# Tuning a minibinder against FlgN

The target is the flagella synthesis protein FlgN from Periweissella.

Target sequence: MNEQHFYSKLAQFLRLLQTENKILKTNQADKLANIVAQKETFVTVLNDYAGEVSPRLKAVISQIKLLQEQNLLLTQLEMDYQKMLMDAVRESVKTTRNPYGQSPKGQAPAAMLVVNTDM

Starting binder, the first baseline: MKKKLSKEEVKEIIEAREKYIKEARESYKKEFEKNIDELDSKELIEVLVFWIEFENSESKIFLEFKKILK

The predicted pose of the binder on its target:
Amino acid sequence: MNEQHFYSKLAQFLRLLQTENKILKTNQADKLANIVAQKETFVTVLNDYAGEVSPRLKAVISQIKLLQEQNLLLTQLEMDYQKMLMDAVRESVKTTRNPYGQSPKGQAPAAMLVVNTDM
Amino acid sequence: MKKKLSKEEVKEIIEAREKYIKEARESYKKEFEKNIDELDSKELIEVLVFWIEFENSESKIFLEFKKILK
Repeated sequence: MNEQHFYSKLAQFLRLLQTENKILKTNQADKLANIVAQKETFVTVLNDYAGEVSPRLKAVISQIKLLQEQNLLLTQLEMDYQKMLMDAVRESVKTTRNPYGQSPKGQAPAAMLVVNTDM
Repeated sequence: MKKKLSKEEVKEIIEAREKYIKEARESYKKEFEKNIDELDSKELIEVLVFWIEFENSESKIFLEFKKILK
């Protein structure tokens, strides 16, 4: 695989990460299984590339790095949010208390979404 | 032959996975903070593979959480 072909593959992967970002921000988690499968295919592309990583390739990889970090954070926050909901349901069943059971911890995912809309 | 998971078994699976995730997140952070310009071409490809595989592992665990908690 030559450098120009590899650059095209990196650009395709960056678009895949952009799609994943939308899926995570719009809570369409059911679509993540297809994303994971496509990322596994891309690992094969990376393992087959034996050429130099030129400054042009590094620039695309830097964009990939930033978007992967954001998508990872969104995934981790959603897992933490689901754990918080499970814990809140357990507490509600125990006490059957008033509406003060509103969860301030649910703000973290919403706060992250607000910050991301500034992009 | 039917798989039945009690609430306690689900909780134990979640707790074990949370511990694993925490340890993996710390390792991932170290690799992510490496400057791309400090890595040679082979090292950069290896780190990129690590980033992708780690994120995929997280996504698979998240999807499994959604199945269990439903």

All structures here are modeled, so every effect on binding is a prediction rather than a measurement.

## 1. F32->I

True or false: F32->I boosts the binder's affinity for the target. False; predicted affinity stays level. F32, in the binder's first helix, rests against target K65 and E69 and makes a backbone hydrogen bond to K65. Isoleucine keeps only the packing against K65, so the ring seems dispensable. The baseline stands.

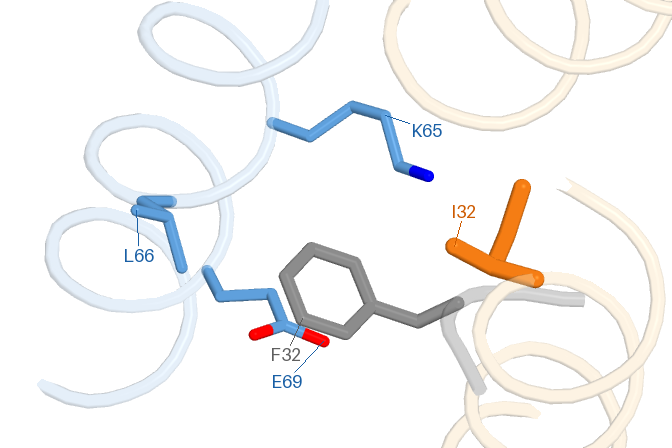
F32->I beside target K65 and E69, with the old side chain gray, the new one orange and target residues blue. Dashes in these pictures mark polar contacts in a single prediction; the description keeps to bonds found in a majority of the models.

## 2. S41->E

Should we worry that S41->E might hurt binding? Yes, binding is predicted to worsen. S41, in the second helix, hydrogen-bonds to target E52 and the backbone of V53. Glutamate keeps the backbone bond but loses the one to E52, plausibly because an acid makes a poor partner for another acid. Serine stays.

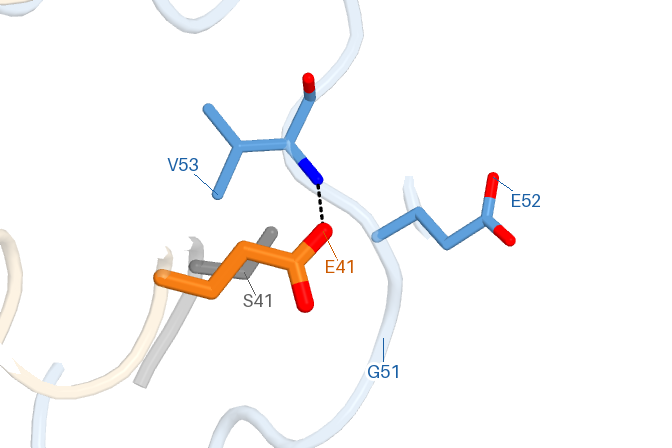
S41->E beside target G51, E52 and V53.

## 3. L63->M

Would you expect L63->M to destabilize the complex? No, computed stability is about the same. Leucine and methionine both lie against target L32 and A33 from the second helix, suggesting that either medium-sized hydrophobic side chain suits this patch. The baseline keeps leucine.

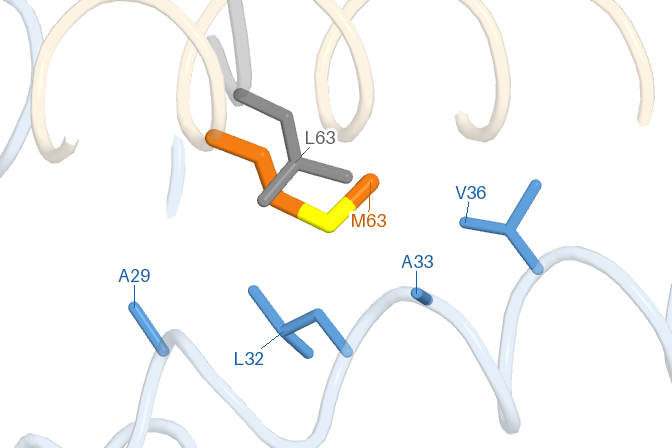
L63->M beside target A29, L32, A33 and V36.

## 4. L39->Y

Does L39->Y leave the target bound more firmly than the baseline does? No, just about as firmly in the model. L39, in the loop between the binder's helices, only grazes target K58, and tyrosine finds no lasting partner. The position appears peripheral, and the mutation is dropped.

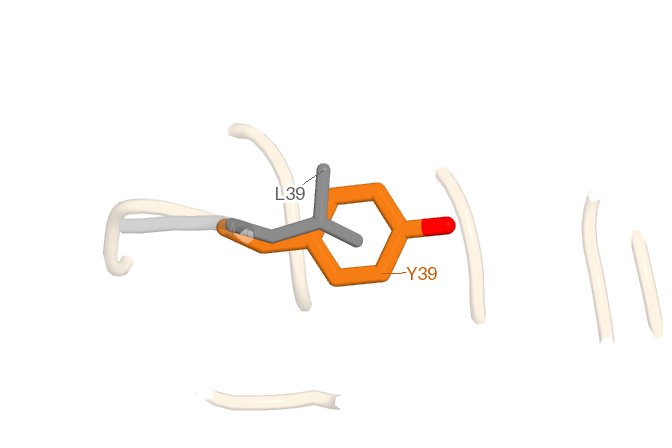
L39->Y, with no target residue close enough to draw.

## 5. K11->A and E55->S

True or false: K11->A with E55->S raises affinity. False; predicted affinity hardly moves. In the first helix, K11 brushes target R90, whereas alanine settles against it and binder E15 gains a salt bridge to it. In the second, E55 pairs with target K39 but sits near the like-charged E20. Serine hydrogen-bonds to K39 and touches Q68, perhaps giving up attraction and repulsion together. The baseline is unchanged.

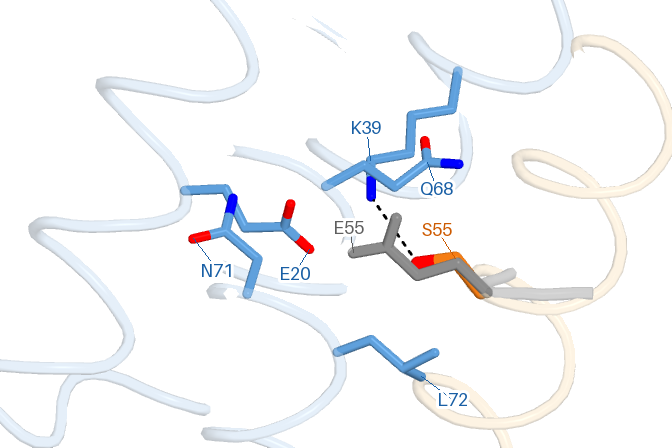
E55->S among target E20, K39, Q68, N71 and L72.

## 6. L44->F

Is there reason to fear that L44->F weakens binding? Yes, predicted binding is far worse. From the second helix, L44 nestles against target V53, K58 and I61. Phenylalanine loses K58, and the binder's loop loses contacts with target S62 and K65. The rigid ring is probably too bulky here, so leucine stays.

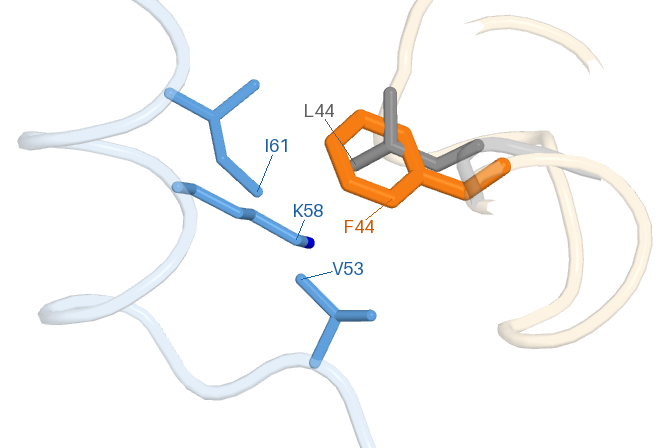
L44->F beside target V53, K58 and I61.

## 7. I36->E

Would I36->E make the complex less stable? Yes, it is likely destabilized. I36 reaches from the binder's loop to target K58, I61, S62 and K65. Glutamate holds none of them, despite the lysines on offer, and nearby backbone hydrogen bonds to K65 disappear. The site seems to value hydrophobic packing over an opposite charge. The mutant is set aside.

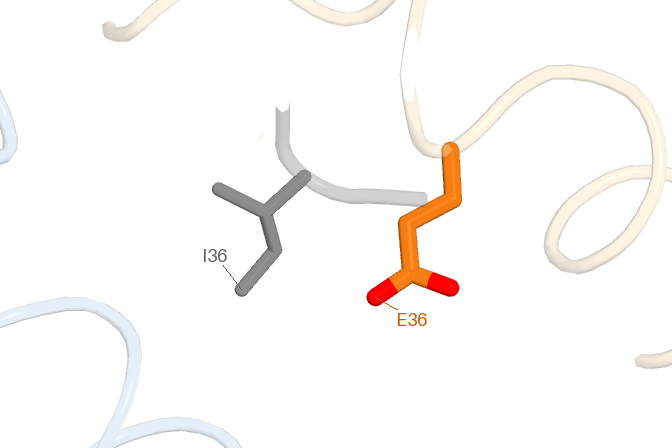
I36->E, with the old binder laid onto the new pose and no target residue close enough to draw.

## 8. I52->L and L63->H

Do I52->L and L63->H together hold the target more firmly? No, less firmly, the model predicts. Both sit in the second helix. Leucine preserves I52's contacts with target F13, K39, F42 and V43, while histidine trades target L32 for D30, keeping A33, and the binder shifts. Polar histidine is the more natural suspect, but the pair cannot settle that. Neither is kept.

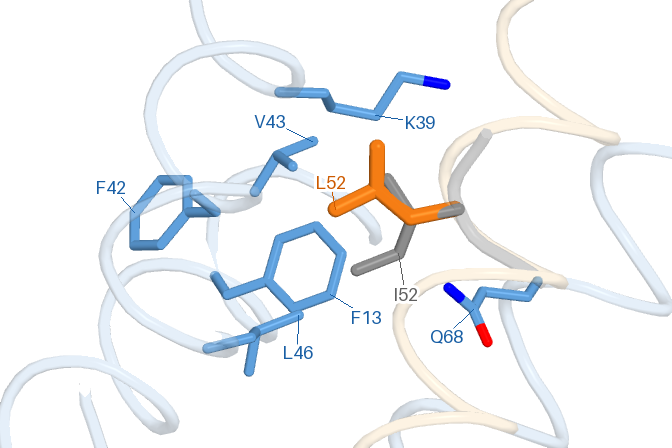
I52->L among target F13, K39, F42, V43, L46 and Q68.

## 9. K11->A and F65->Y

True or false: K11->A with F65->Y boosts affinity. True, predicted affinity goes up. Where K11 only skimmed target R90, alanine meets M86 and R90, and binder E15 again pairs with R90. In the second helix, F65 scarcely reaches target M79 and Q82, while tyrosine lies against Q82. Removing a positive charge near arginine may help, but K11->A also appeared in the level mutant 5, so neither mutation earns sole credit. This is the new baseline.

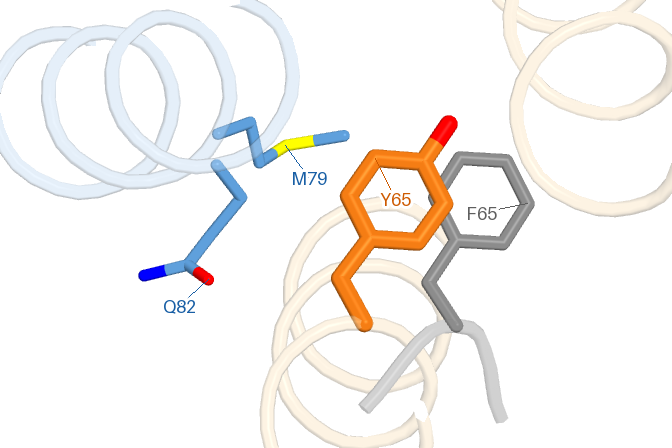
F65->Y beside target M79 and Q82.

## 10. I52->L and F62->L

Should we worry about combining I52->L and F62->L? No, predicted binding is much the same. Leucine again reproduces I52's contacts. Farther along the second helix, L62 retains target T75, E78 and M79 but gives up the ring's reach to A29, L32 and Q82. The contacts do not explain why this costs so little. The baseline stands.

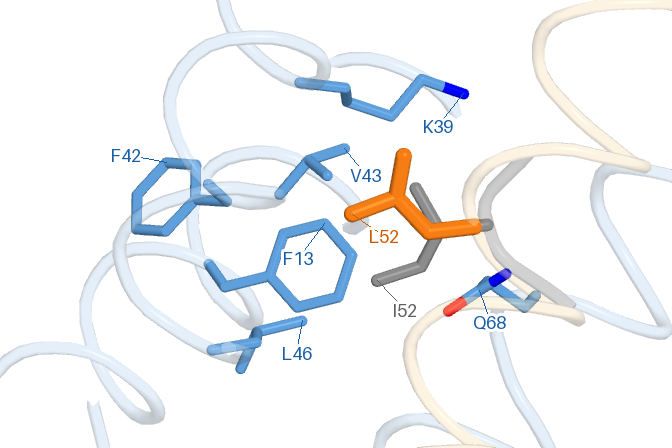
I52->L among target F13, K39, F42, V43, L46 and Q68.

## 11. I52->E

Would you expect I52->E to destabilize the complex? Yes, computed stability falls. Glutamate keeps isoleucine's contacts with target F13, K39 and V43 and adds a hydrogen bond to Q68, but loses F42. Since leucine appears tolerated, the likely cost is putting a charge in a largely hydrophobic pocket. Isoleucine stays.

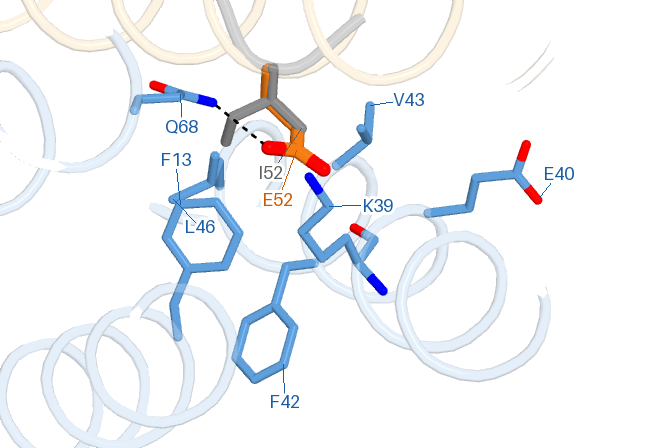
I52->E among target F13, K39, F42, V43 and Q68.

## 12. K7->V and E12->I

Do K7->V and E12->I tighten the grip on the target? No, the modeled grip is about as firm. Early in the first helix, valine keeps K7's contact with target V89 and adds R90. Position 12 has no steady partner as either residue. Extra hydrophobicity here seems to buy little, and neither mutation is kept.

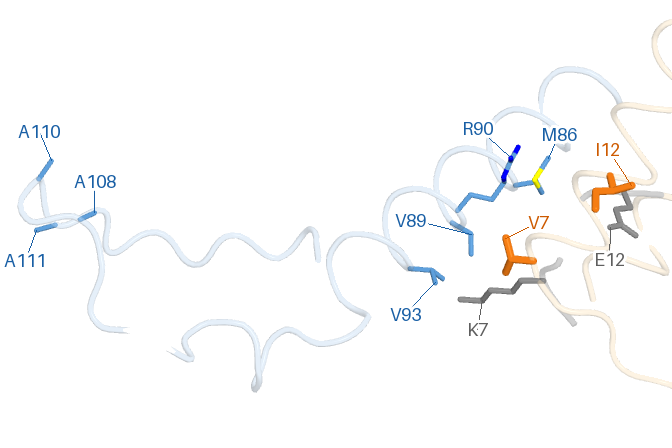
K7->V and E12->I, with target M86, V89, R90 and V93 among the residues drawn.

## 13. K60->Y

True or false: K60->Y improves affinity. False; predicted affinity stays level. K60, in the second helix, leans on target V36 and forms a salt bridge with E40. Tyrosine keeps V36 and hydrogen-bonds to E40 instead, suggesting that the positive charge is not essential. The baseline is unchanged.

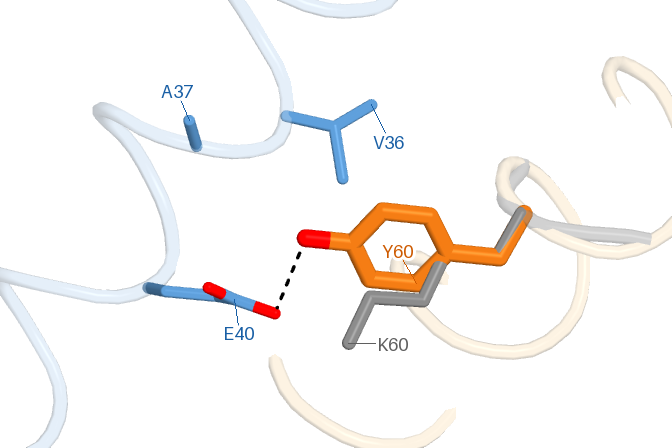
K60->Y beside target V36, A37 and E40.

## 14. E55->Q and Y65->N

Might E55->Q with Y65->N damage binding? No, the pair seems to leave predicted binding alone. Glutamine gives up E55's salt bridge to target K39 and its packing on Q68, but also removes the like-charge encounter with E20. Asparagine keeps Y65's contact with target Q82 and adds a hydrogen bond. Gains and losses may cancel, and the baseline stands.

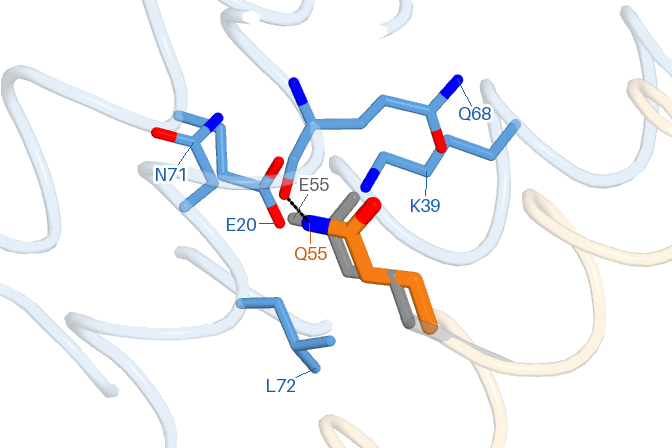
E55->Q among target E20, K39, Q68, N71 and L72.

## 15. L69->N

Would L69->N destabilize the complex? No, it is likely stabilized. At the end of the second helix, L69 simply rests against target Q82. Asparagine hydrogen-bonds to that residue's side chain and backbone while also touching L85 and M86. Its amide probably satisfies polar groups that leucine could only cover. This mutant becomes the baseline.

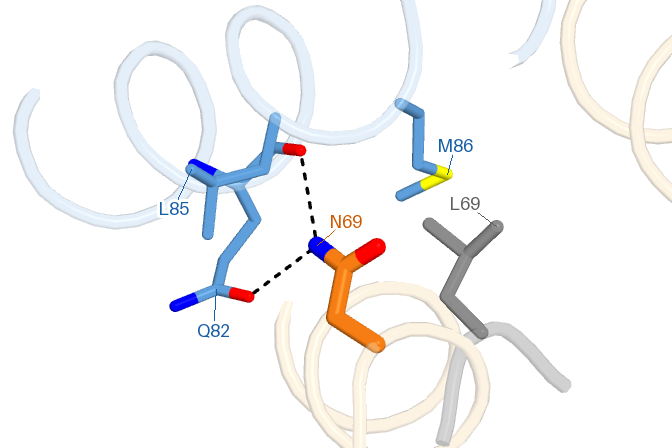
L69->N beside target Q82, L85 and M86.

## 16. K60->L

Does K60->L leave the target more firmly bound? Yes, more firmly, by prediction. Leucine keeps lysine's contact with target V36 and abandons the E40 salt bridge. The binder shifts: its S59 meets target L32, its L63 reaches A29, and its N56 regains a hydrogen bond to V36's backbone. Given tyrosine's level result on an earlier baseline, a compact hydrophobic side chain may seat this helix better. The mutation joins the baseline.

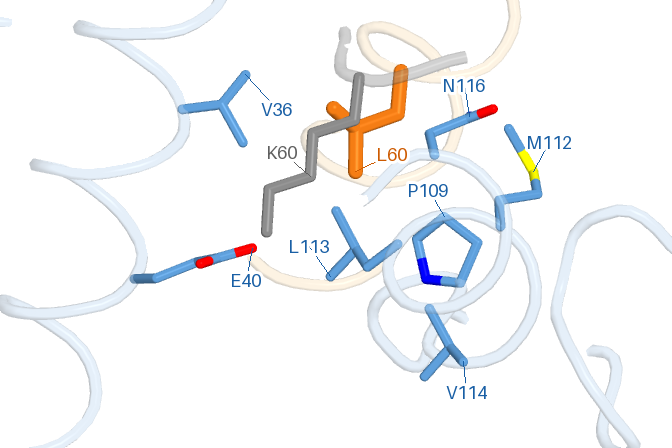
K60->L, with target V36 and E40 among the residues drawn.

## 17. W51->R

True or false: W51->R boosts affinity. False; predicted affinity goes down. From the second helix, W51 covers target I61 and K65. Arginine trades I61 for Q68 and brings a positive charge close to K65. The binder shifts, and its F32 lets go of K65. Repulsion and lost hydrophobic packing probably both contribute. Tryptophan stays.

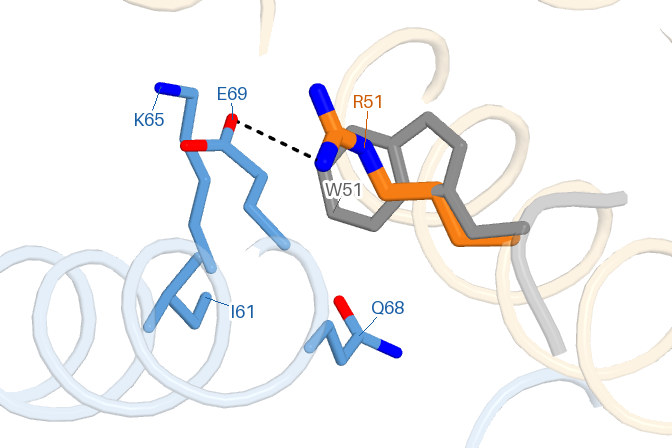
W51->R beside target I61, K65, Q68 and E69.

## What FlgN wants from a binder

The best design comes from mutant 16 and carries K11->A, K60->L, F65->Y and L69->N. It is predicted to bind far better than the starting binder, with a confidently modeled interface.

Final binder: MKKKLSKEEVAEIIEAREKYIKEARESYKKEFEKNIDELDSKELIEVLVFWIEFENSESLIFLEYKKINK

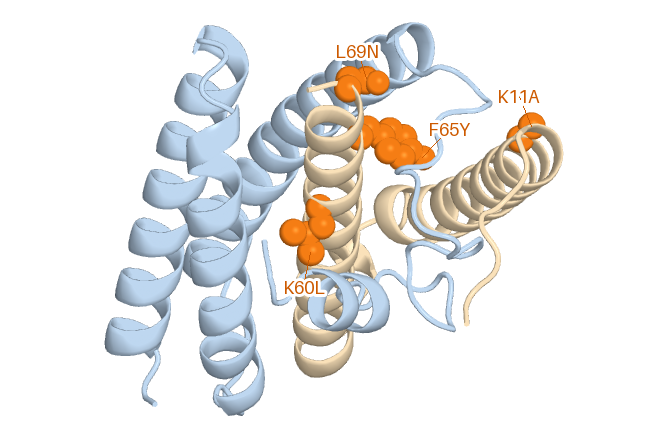
The final complex, with the target pale blue, the binder pale orange and side chains that differ from the start as orange spheres.

The predictions favor a hydrophobic core built mainly on the binder's second helix. They favor leucine at 44 against target V53, K58 and I61, tryptophan at 51 against target I61 and K65, and isoleucine or perhaps leucine at 52 against target F13, F42 and V43. Loop position 36 prefers isoleucine to glutamate. Near target L32, A33 and V36, the models like leucine at 60 and leucine or methionine at 63.

Toward the ends of that helix, they favor small hydrogen-bonding side chains: serine at 41 for target E52 and V53, and asparagine at 69 for target Q82. Alanine at 11 and tyrosine at 65 are supported as a pair. Binder positions 7, 12, 32, 39, 55 and 62 look more forgiving, though most were changed alongside another residue.

The predictions argue against a bulky ring at 44, glutamate at 36, 41 or 52, and arginine at 51. Here, well-fitted packing and well-placed neutral hydrogen bonds appear to matter more than added charge.